Designing a nanobody against a Bacteroidota plasmid stabilization protein

How does a binder grip a helical surface where methionine, phenylalanine, valine and leucine lie among acidic and basic side chains? Covering nonpolar groups is generally favorable, but a charge that loses its water needs a partner in return. That is the problem posed by this site on a plasmid stabilization protein from Bacteroidota.

The target sequence, possibly one domain of the protein: MEKIIIYLPEVRIYFNDLMDVLFKQEYFGFMDSAEEYVLKIKSFIEENIATFPAKNTPVELQQYGEKYLTYKANEHTSWYIFFSQIEQNYFIKFITNNHTSLAAKLNIDY

The starting nanobody, 126 residues long: QVQLVESGGGLVQAGDSLRLSCAASGRASDNSAIGWFRQALGKEREFVAVITNIFDWTYYTDSVKGRFTISRDNAKNTVYLQMNSLKPEDTAVYYCARTERLRLRGPELPSGYDYWGQGTQVTVSS

Computed backbone of the complex, before any changes:
Amino acid sequence: MEKIIIYLPEVRIYFNDLMDVLFKQEYFGFMDSAEEYVLKIKSFIEENIATFPAKNTPVELQQYGEKYLTYKANEHTSWYIFFSQIEQNYFIKFITNNHTSLAAKLNIDY
Amino acid sequence: QVQLVESGGGLVQAGDSLRLSCAASGRASDNSAIGWFRQALGKEREFVAVITNIFDWTYYTDSVKGRFTISRDNAKNTVYLQMNSLKPEDTAVYYCARTERLRLRGPELPSGYDYWGQGTQVTVSS
């Protein structure tokens, strides 16, 4: 049975806001586009969420889902993708990166 | 094979609204995007708006922001351009175009698009 990945509205809005920021700031001097950057995050989720050992979400952040994935985009930026799972359905509920104050609550060694 | 067919053009008065449709065939990749361009008589084709397949991200040229809205209906495989508060300077042939990969400098450049429709005329009288 194939997995089903559902991006909740807040996450879809987040990705759109991210593309706006990246596009307007010309962040991708050597990269193709903001769309390509977001696609890499999306592809990571879809390729790894069923097989990669996700970490347990700390109690302070449980409202965002029971587990999270870490995607290291480059030397300076890691993305944290929070989700809940019911059978083969994965609900992507929240995303943030290591530059936010919320990421400090993950109690991880940077 | 990708084919794009525009419809919905016509003659309207300043201040009116009009909705253009771009019916697309063929499978779209996650990297694909559909844009609208327009070409007024004697001018070069200029960018109007784009919508991506990934998360429906949109981008507009400044002169249409707040007046035009691009959207997609995946069930009908159709992209729409809702044009409100039309002005005589919006008069042009409108083309939809599709790229398999949107680039940093690509949304505004016609050369970044791989497939083009035949165009639909929009004429806005004063």

Every structure and every change in binding here is computed rather than measured. Residues are numbered sequentially along each chain, not by an antibody scheme.

At the start, the binder's CDR2 lays I54, F55, W57 and Y59 against the target's helices. In CDR1, D30 pairs with target K42, while CDR3 reaches target F23, D32 and E36. Each trial mutates the parent sequence, meaning the best design so far, and is compared with it.

1. Does N53S+L104F retain, exceed or fall short of the starting design's binding? It is predicted to exceed it. In CDR2, N53 grazes target E35, whereas serine has no lasting contact. In CDR3, L104 rests against target F28, D32 and S33, whereas phenylalanine only brushes D32, and binder R101 loses its salt bridge to that aspartate. These losses do not explain the gain, and neither mutation can take the credit alone. Both enter the parent sequence.

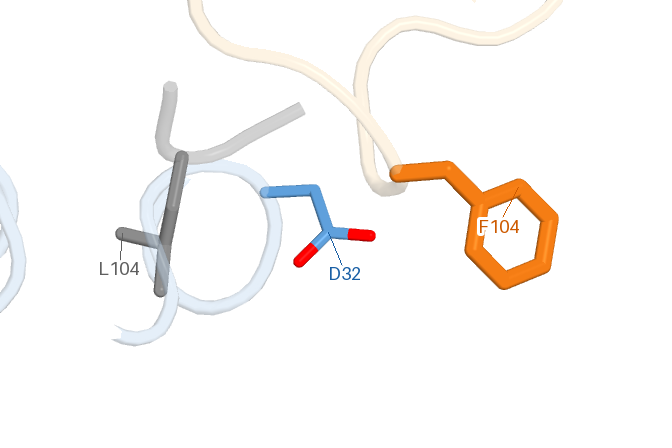
L104F beside target D32, with the old side chain gray, the new one orange and the target blue. Each close-up shows one of several predicted models, with close polar atoms joined by dashes; the description keeps to bonds found in a majority of the models.

2. Does W57N do anything to binding at all? Yes, it greatly weakens predicted binding. W57 in CDR2 lies against target N16, M19 and F23, with a hydrogen bond to D20 and a backbone hydrogen bond to N16. With asparagine, the binder cannot be placed reliably. A small amide can still form hydrogen bonds, but probably cannot replace the broad indole surface. W57 stays.

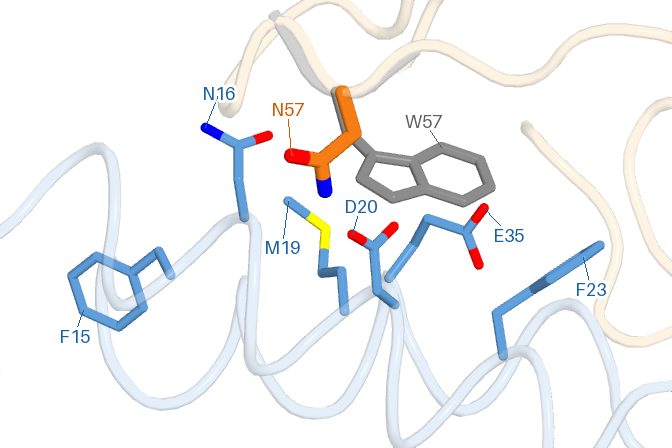
W57N overlaid on the parent pose, near target N16, M19, D20 and F23.

3. Is D56V+R103H worth synthesizing if the goal is tighter binding? No, it is expected to bind far worse. D56 in CDR2 forms a salt bridge with target R12, while R103 in CDR3 only skims target D32. The variant has no dependable bound structure. Losing the charge pair is a plausible cause, though the histidine may contribute, and neither mutation is kept.

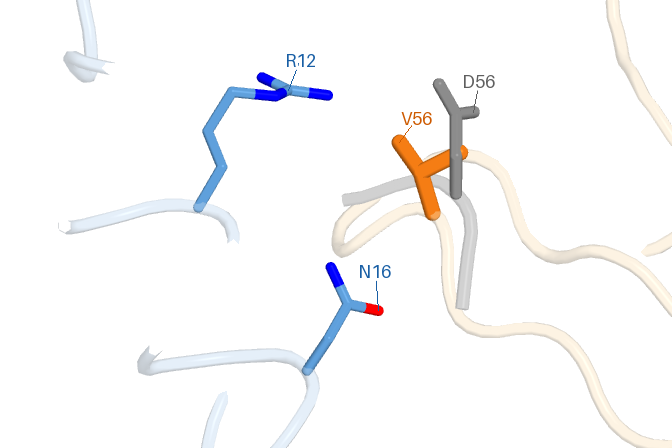
D56V overlaid on the parent pose, beside target R12 and N16.

4. Does E100D match, beat or trail the parent sequence? It roughly matches it in predicted binding. This CDR3 side chain gets shorter but keeps its charge, and neither version holds a contact with the target, which fits the neutral result. E100 remains.

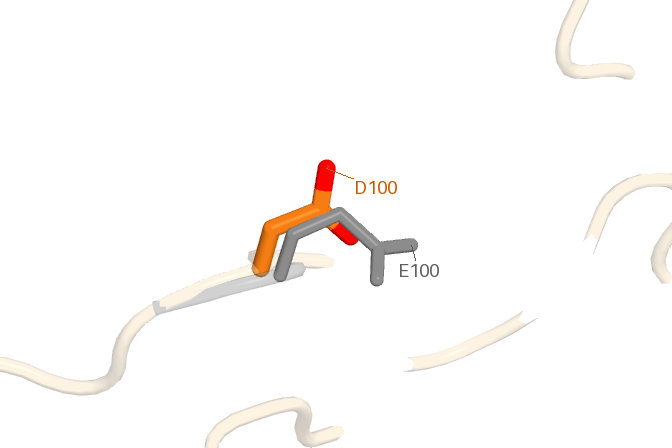
E100D, with no target residue close enough to be drawn.

5. Does F55L+F104W make any difference to binding? Yes, computed binding falls steeply. F55 in CDR2 nestles among target Y7, R12, F15, M19, V38 and K42, and makes a backbone hydrogen bond to N16. Binder F104 hardly reaches target D32. No convincing pose emerges for the variant. Leucine may fill the space around F55 poorly, but the bulky tryptophan could also interfere. Both are dropped.

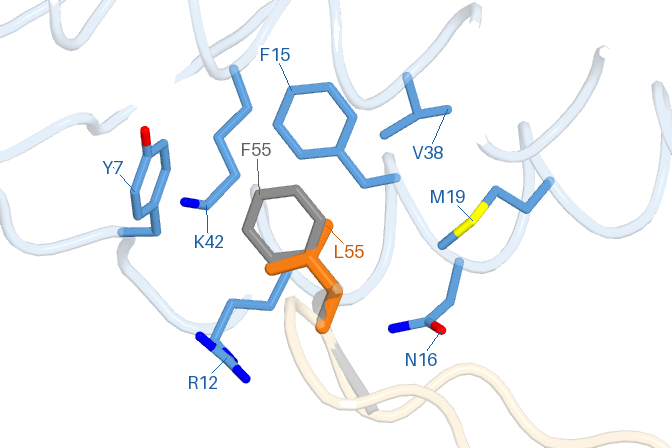
F55L overlaid on the parent pose, among target Y7, F15, V38 and K42.

6. Would Y59A be worth making for a tighter grip? No, its predicted binding is much weaker. Y59 in CDR2 leans on target F23, and with alanine the binder's placement becomes uncertain. A methyl group presumably cannot span the gap that the ring fills, so Y59 is retained.

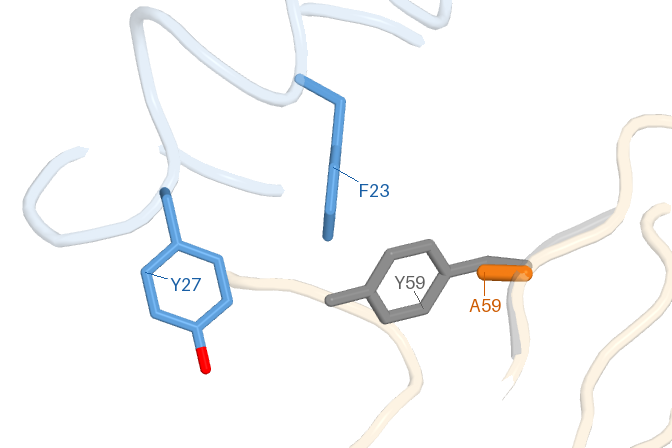
Y59A overlaid on the parent pose, near target F23 and Y27.

7. Does P107L retain, exceed or fall short of the parent's binding? It exceeds it by a wide predicted margin. P107 in CDR3 touches target F23 and M31, yet leucine has no steady partner. The pose shifts, bringing binder F104 against target M19 and F23, and adding packing between binder D30 and target K42. Proline restricts the backbone, so its removal may let the loop settle more favorably. L107 joins the parent sequence.

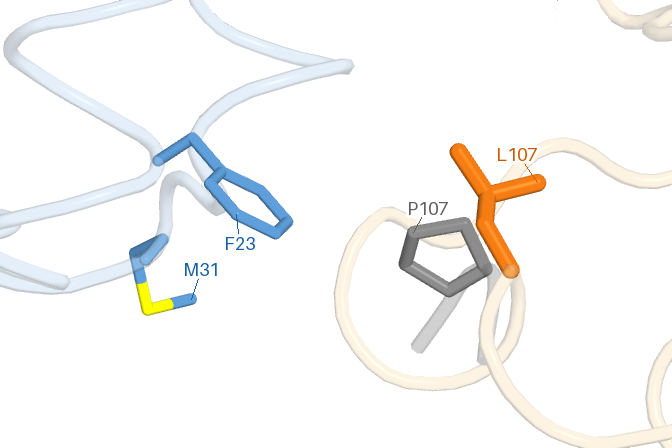
P107L with target F23 and M31.

8. Does F104G do anything to binding? Not really, the prediction is neutral. The binder's ring now lies against target M19, F23, A34 and E35, whereas glycine makes only a backbone hydrogen bond to E35. Meanwhile, binder T52 meets target E35, binder L102 meets target E36, and binder R105 hydrogen bonds to the backbone of target F23. These gains may offset the missing ring. F104 stays.

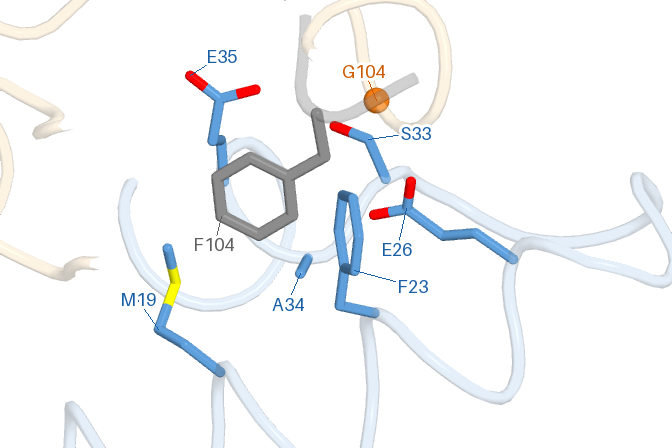
F104G near target M19, F23, A34 and E35.

9. Is N31T+F55I worth synthesizing for higher affinity? No, the expected affinity is far lower. N31 in CDR1 merely grazes target L39, while binder F55 sits among target Y7, F15, M19, V38 and K42. The variant gives no trustworthy pose. Branched isoleucine may be a poor substitute for a flat ring, although the two mutations are not separated. Neither is carried forward.

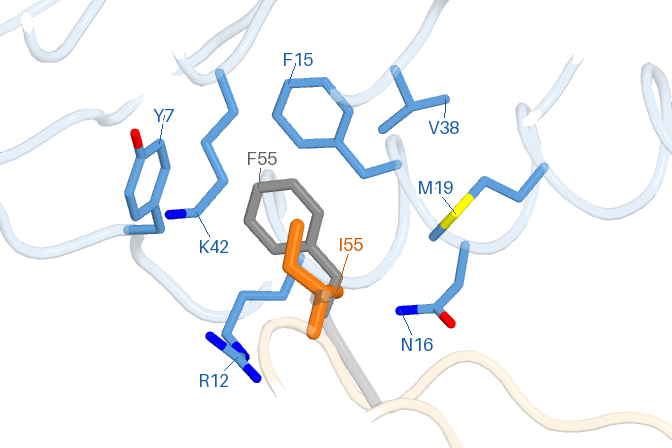
F55I overlaid on the parent pose, among target Y7, F15, M19 and V38.

10. Does F104Y equal, surpass or trail the parent sequence? It trails far behind in modelled binding. Phenylalanine contacts target M19, F23, A34 and E35, but tyrosine lies against D32 and S33 instead, and binder L107 picks up target E35. Since glycine is tolerated here, lost ring contacts alone cannot explain the drop. Perhaps the hydroxyl is costly to bury and the displaced ring disturbs the loop. The parent keeps F104.

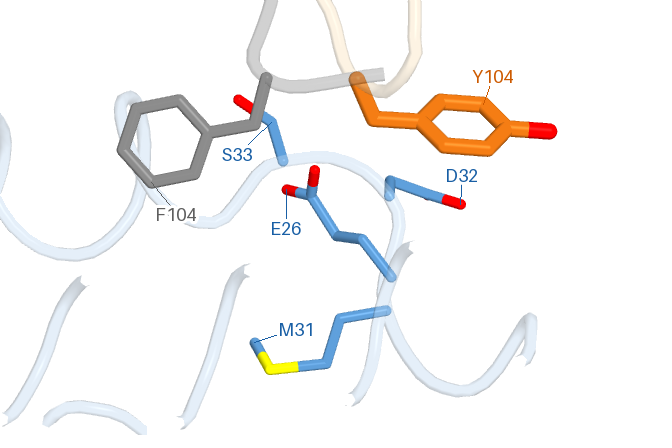
F104Y near target M31, D32 and S33, with the old binder overlaid on the new pose.

11. Does F55L+Y59R change binding at all? Yes, it is predicted to weaken it severely. Two CDR2 rings go at once: F55, from its niche by target Y7, F15 and V38, and Y59, from target F23. The new contacts cannot be assigned with confidence. Either loss could be responsible, and both rings stay.

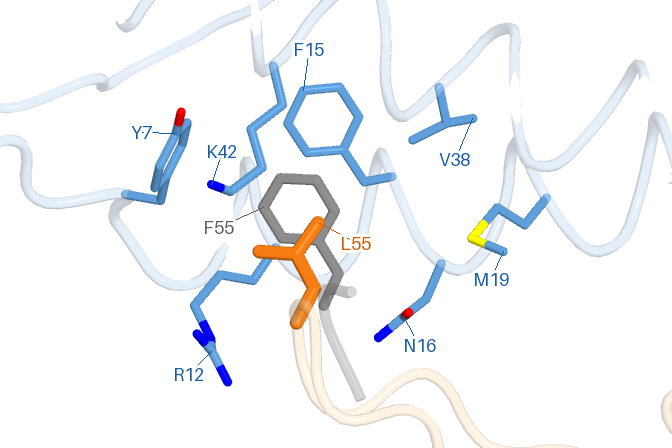
F55L with target Y7, F15, M19, V38 and K42.

12. Would D56V+R103P repay synthesis as a tighter binder? No, its computed binding is far poorer. Valine cannot keep binder D56's salt bridge to target R12, and proline replaces a CDR3 arginine that just brushes target E35. No reliable pose results. The lost charge is again suspect, but proline could also distort the loop. The parent sequence is unchanged.

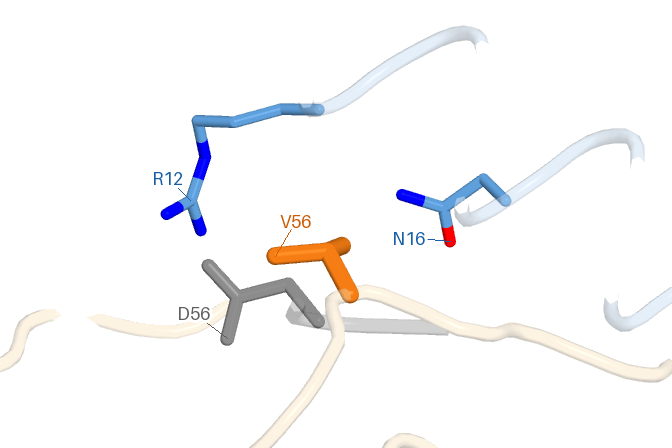
D56V overlaid on the parent pose, next to target R12 and N16.

13. Does T52A retain, exceed or fall short of the parent's binding? The prediction is that it exceeds it. Neither threonine nor alanine at this CDR2 position keeps a steady hold on the target. Elsewhere, binder R101 gains a salt bridge to target E36 and binder L107 settles against target F23, while binder L102 leaves target E35. The benefit seems indirect, perhaps because a smaller side chain gives CDR3 room. A52 enters the parent sequence.

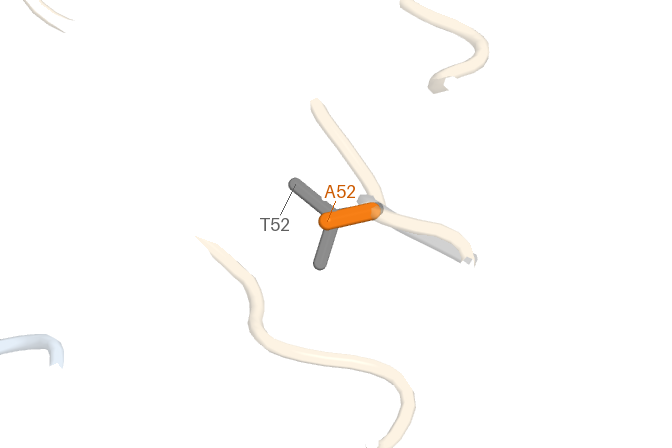
T52A, with no target residue near enough to be shown.

14. Does F104S have any effect on binding? Not really, predicted binding is about level. Binder F104 now contacts target M19, L22, F23, E26, A34 and E35. Serine sits against target F23, E26 and Y27, hydrogen bonding to E26 and the Y27 backbone. Binder D30, I54 and L102 find new packing partners, while losses include binder Y59's contact with target F23 and binder R105's salt bridge to target D32. The exchanges appear to balance, and F104 remains.

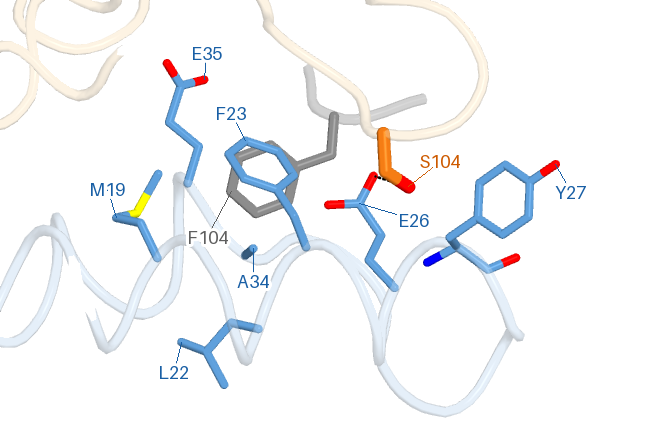
F104S among target M19, F23, E26, Y27 and E35.

15. Is D56G worth making if tighter binding is the aim? No, it is expected to bind worse. The binder's salt bridge to target R12 disappears, and glycine only skims target N16. A new contact between binder R103 and target E35 apparently fails to compensate. With this position now changed alone, the case for the charge pair is stronger, though glycine's flexibility may matter too. D56 is kept.

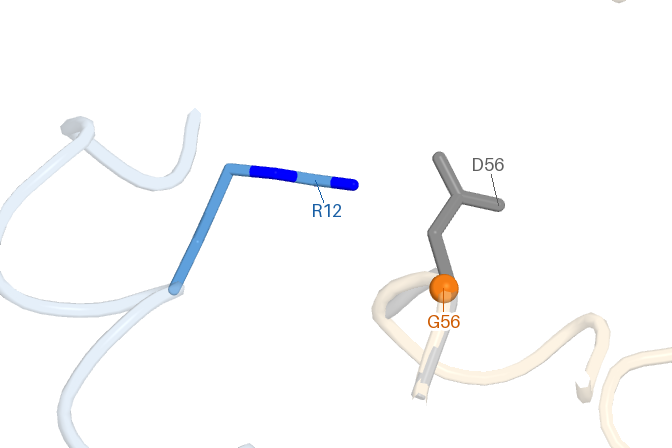
D56G beside target R12.

16. Does I54R+R105N match, beat or trail the parent sequence? It trails badly in predicted affinity. I54 in CDR2 rests on target V38, L39 and K42, and R105 in CDR3 pairs with target D32. The variant cannot be positioned with confidence. One mutation brings charge to a largely nonpolar patch and the other removes a charge pair, so either could hurt. Both are set aside.

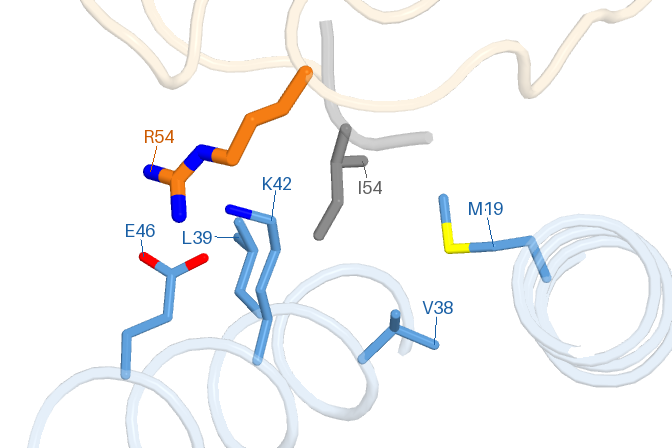
I54R overlaid on the parent pose, near target V38, L39, K42 and E46.

17. Does F55P+F104Q do anything to binding? Yes, modelled binding drops sharply. Binder F55 and F104 both pack broadly in the parent, and no credible pose is found without them. Proline removes the ring beside target Y7 and F15 and may upset the backbone hydrogen bond to target N16. That makes it the likelier cause, but glutamine is not tested alone. Neither is adopted.

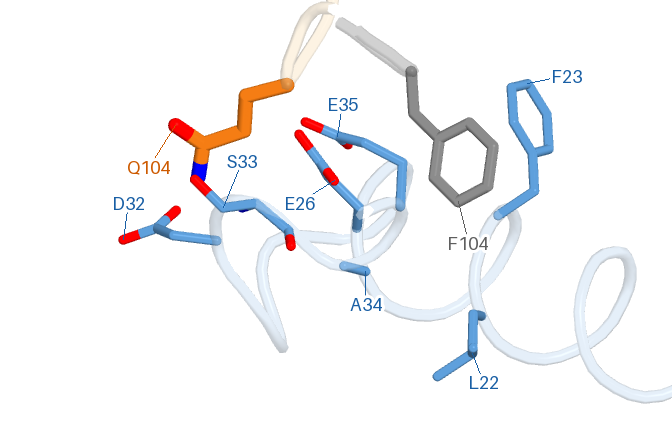
F104Q overlaid on the parent pose, near target L22, F23, E26 and E35.

18. Is I54R by itself worth synthesizing for tighter binding? No, it is predicted to bind far worse. Isoleucine fits against target V38, L39 and K42, whereas arginine leaves the binder without a well-defined placement. A long cation probably suits neither the hydrocarbon surface nor the neighboring lysine. This mutation is thus damaging even without R105N, and I54 stays.

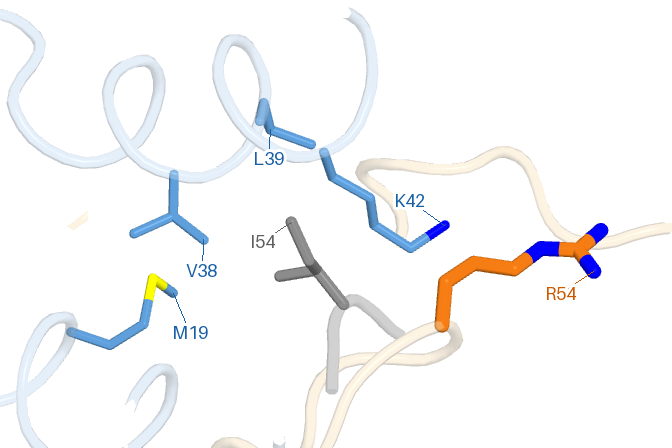
I54R overlaid on the parent pose, beside target M19, V38, L39 and K42.

19. Does I54L+F104L retain, exceed or fall short of the parent's binding? It falls short in the prediction. Binder L54 keeps isoleucine's partners and adds target M19 and E35. Binder L104 lies against target F23, E26 and Y27, giving up M19, L22, A34 and E35. Binder D30 and L102 gain contacts, but binder R105 loses its salt bridge to target D32. The neutral F104S makes similar exchanges, so the contacts do not settle the cause. Neither mutation is kept.

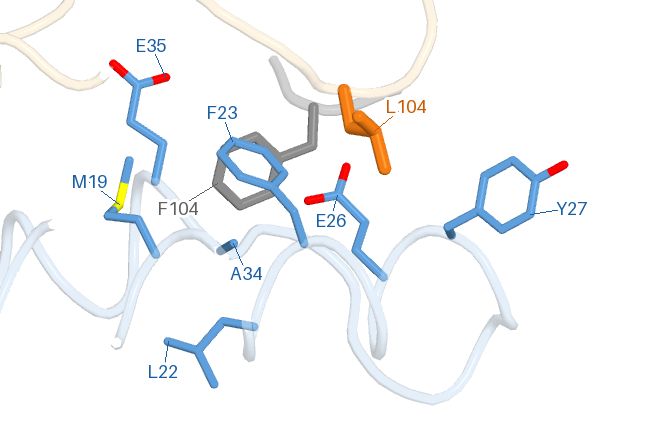
F104L among target M19, L22, F23, E26 and Y27.

The best design overall comes from trial 13 and carries T52A+N53S+L104F+P107L. It is predicted to bind far better than the starting nanobody, with a confidently modelled interface.

Its sequence: QVQLVESGGGLVQAGDSLRLSCAASGRASDNSAIGWFRQALGKEREFVAVIASIFDWTYYTDSVKGRFTISRDNAKNTVYLQMNSLKPEDTAVYYCARTERLRFRGLELPSGYDYWGQGTQVTVSS

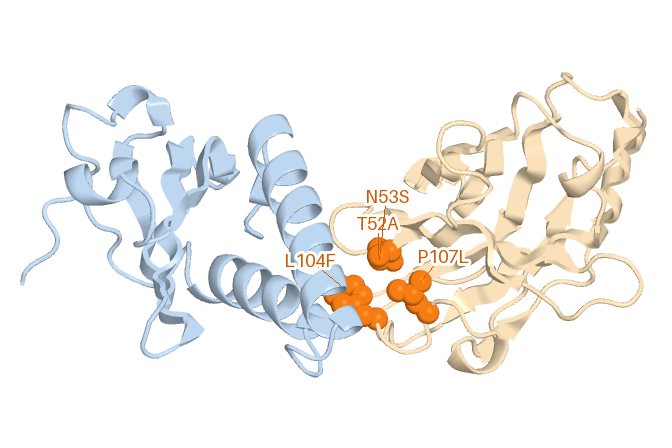
The final complex, with the target pale blue, the binder pale orange and the side chains that differ from the start as orange spheres.

What, then, does this target want from a binder? The predictions favor an interface carried by CDR2: nonpolar I54 against target V38 and L39, aromatic F55 beside target Y7 and F15, and acidic D56 opposite target R12. They also favor binder W57, spanning target M19 and F23 while bonding to D20, and the ring of binder Y59 on target F23. The case for F55 is less direct, because it is only ever mutated alongside another residue.

Around that core, the predictions favor a small alanine at binder position 52 and leucine over proline at 107, both apparently acting through other residues' contacts. Binder D30, R101 and R105 pair with target K42, E36 and D32 respectively, though none is tested alone. Binder position 104 accepts phenylalanine, glycine or serine about equally, so a residue with broad contacts can still be replaceable. The predictions argue against tyrosine there, against arginine at binder position 54, and against removing the acid or the contacting rings of CDR2.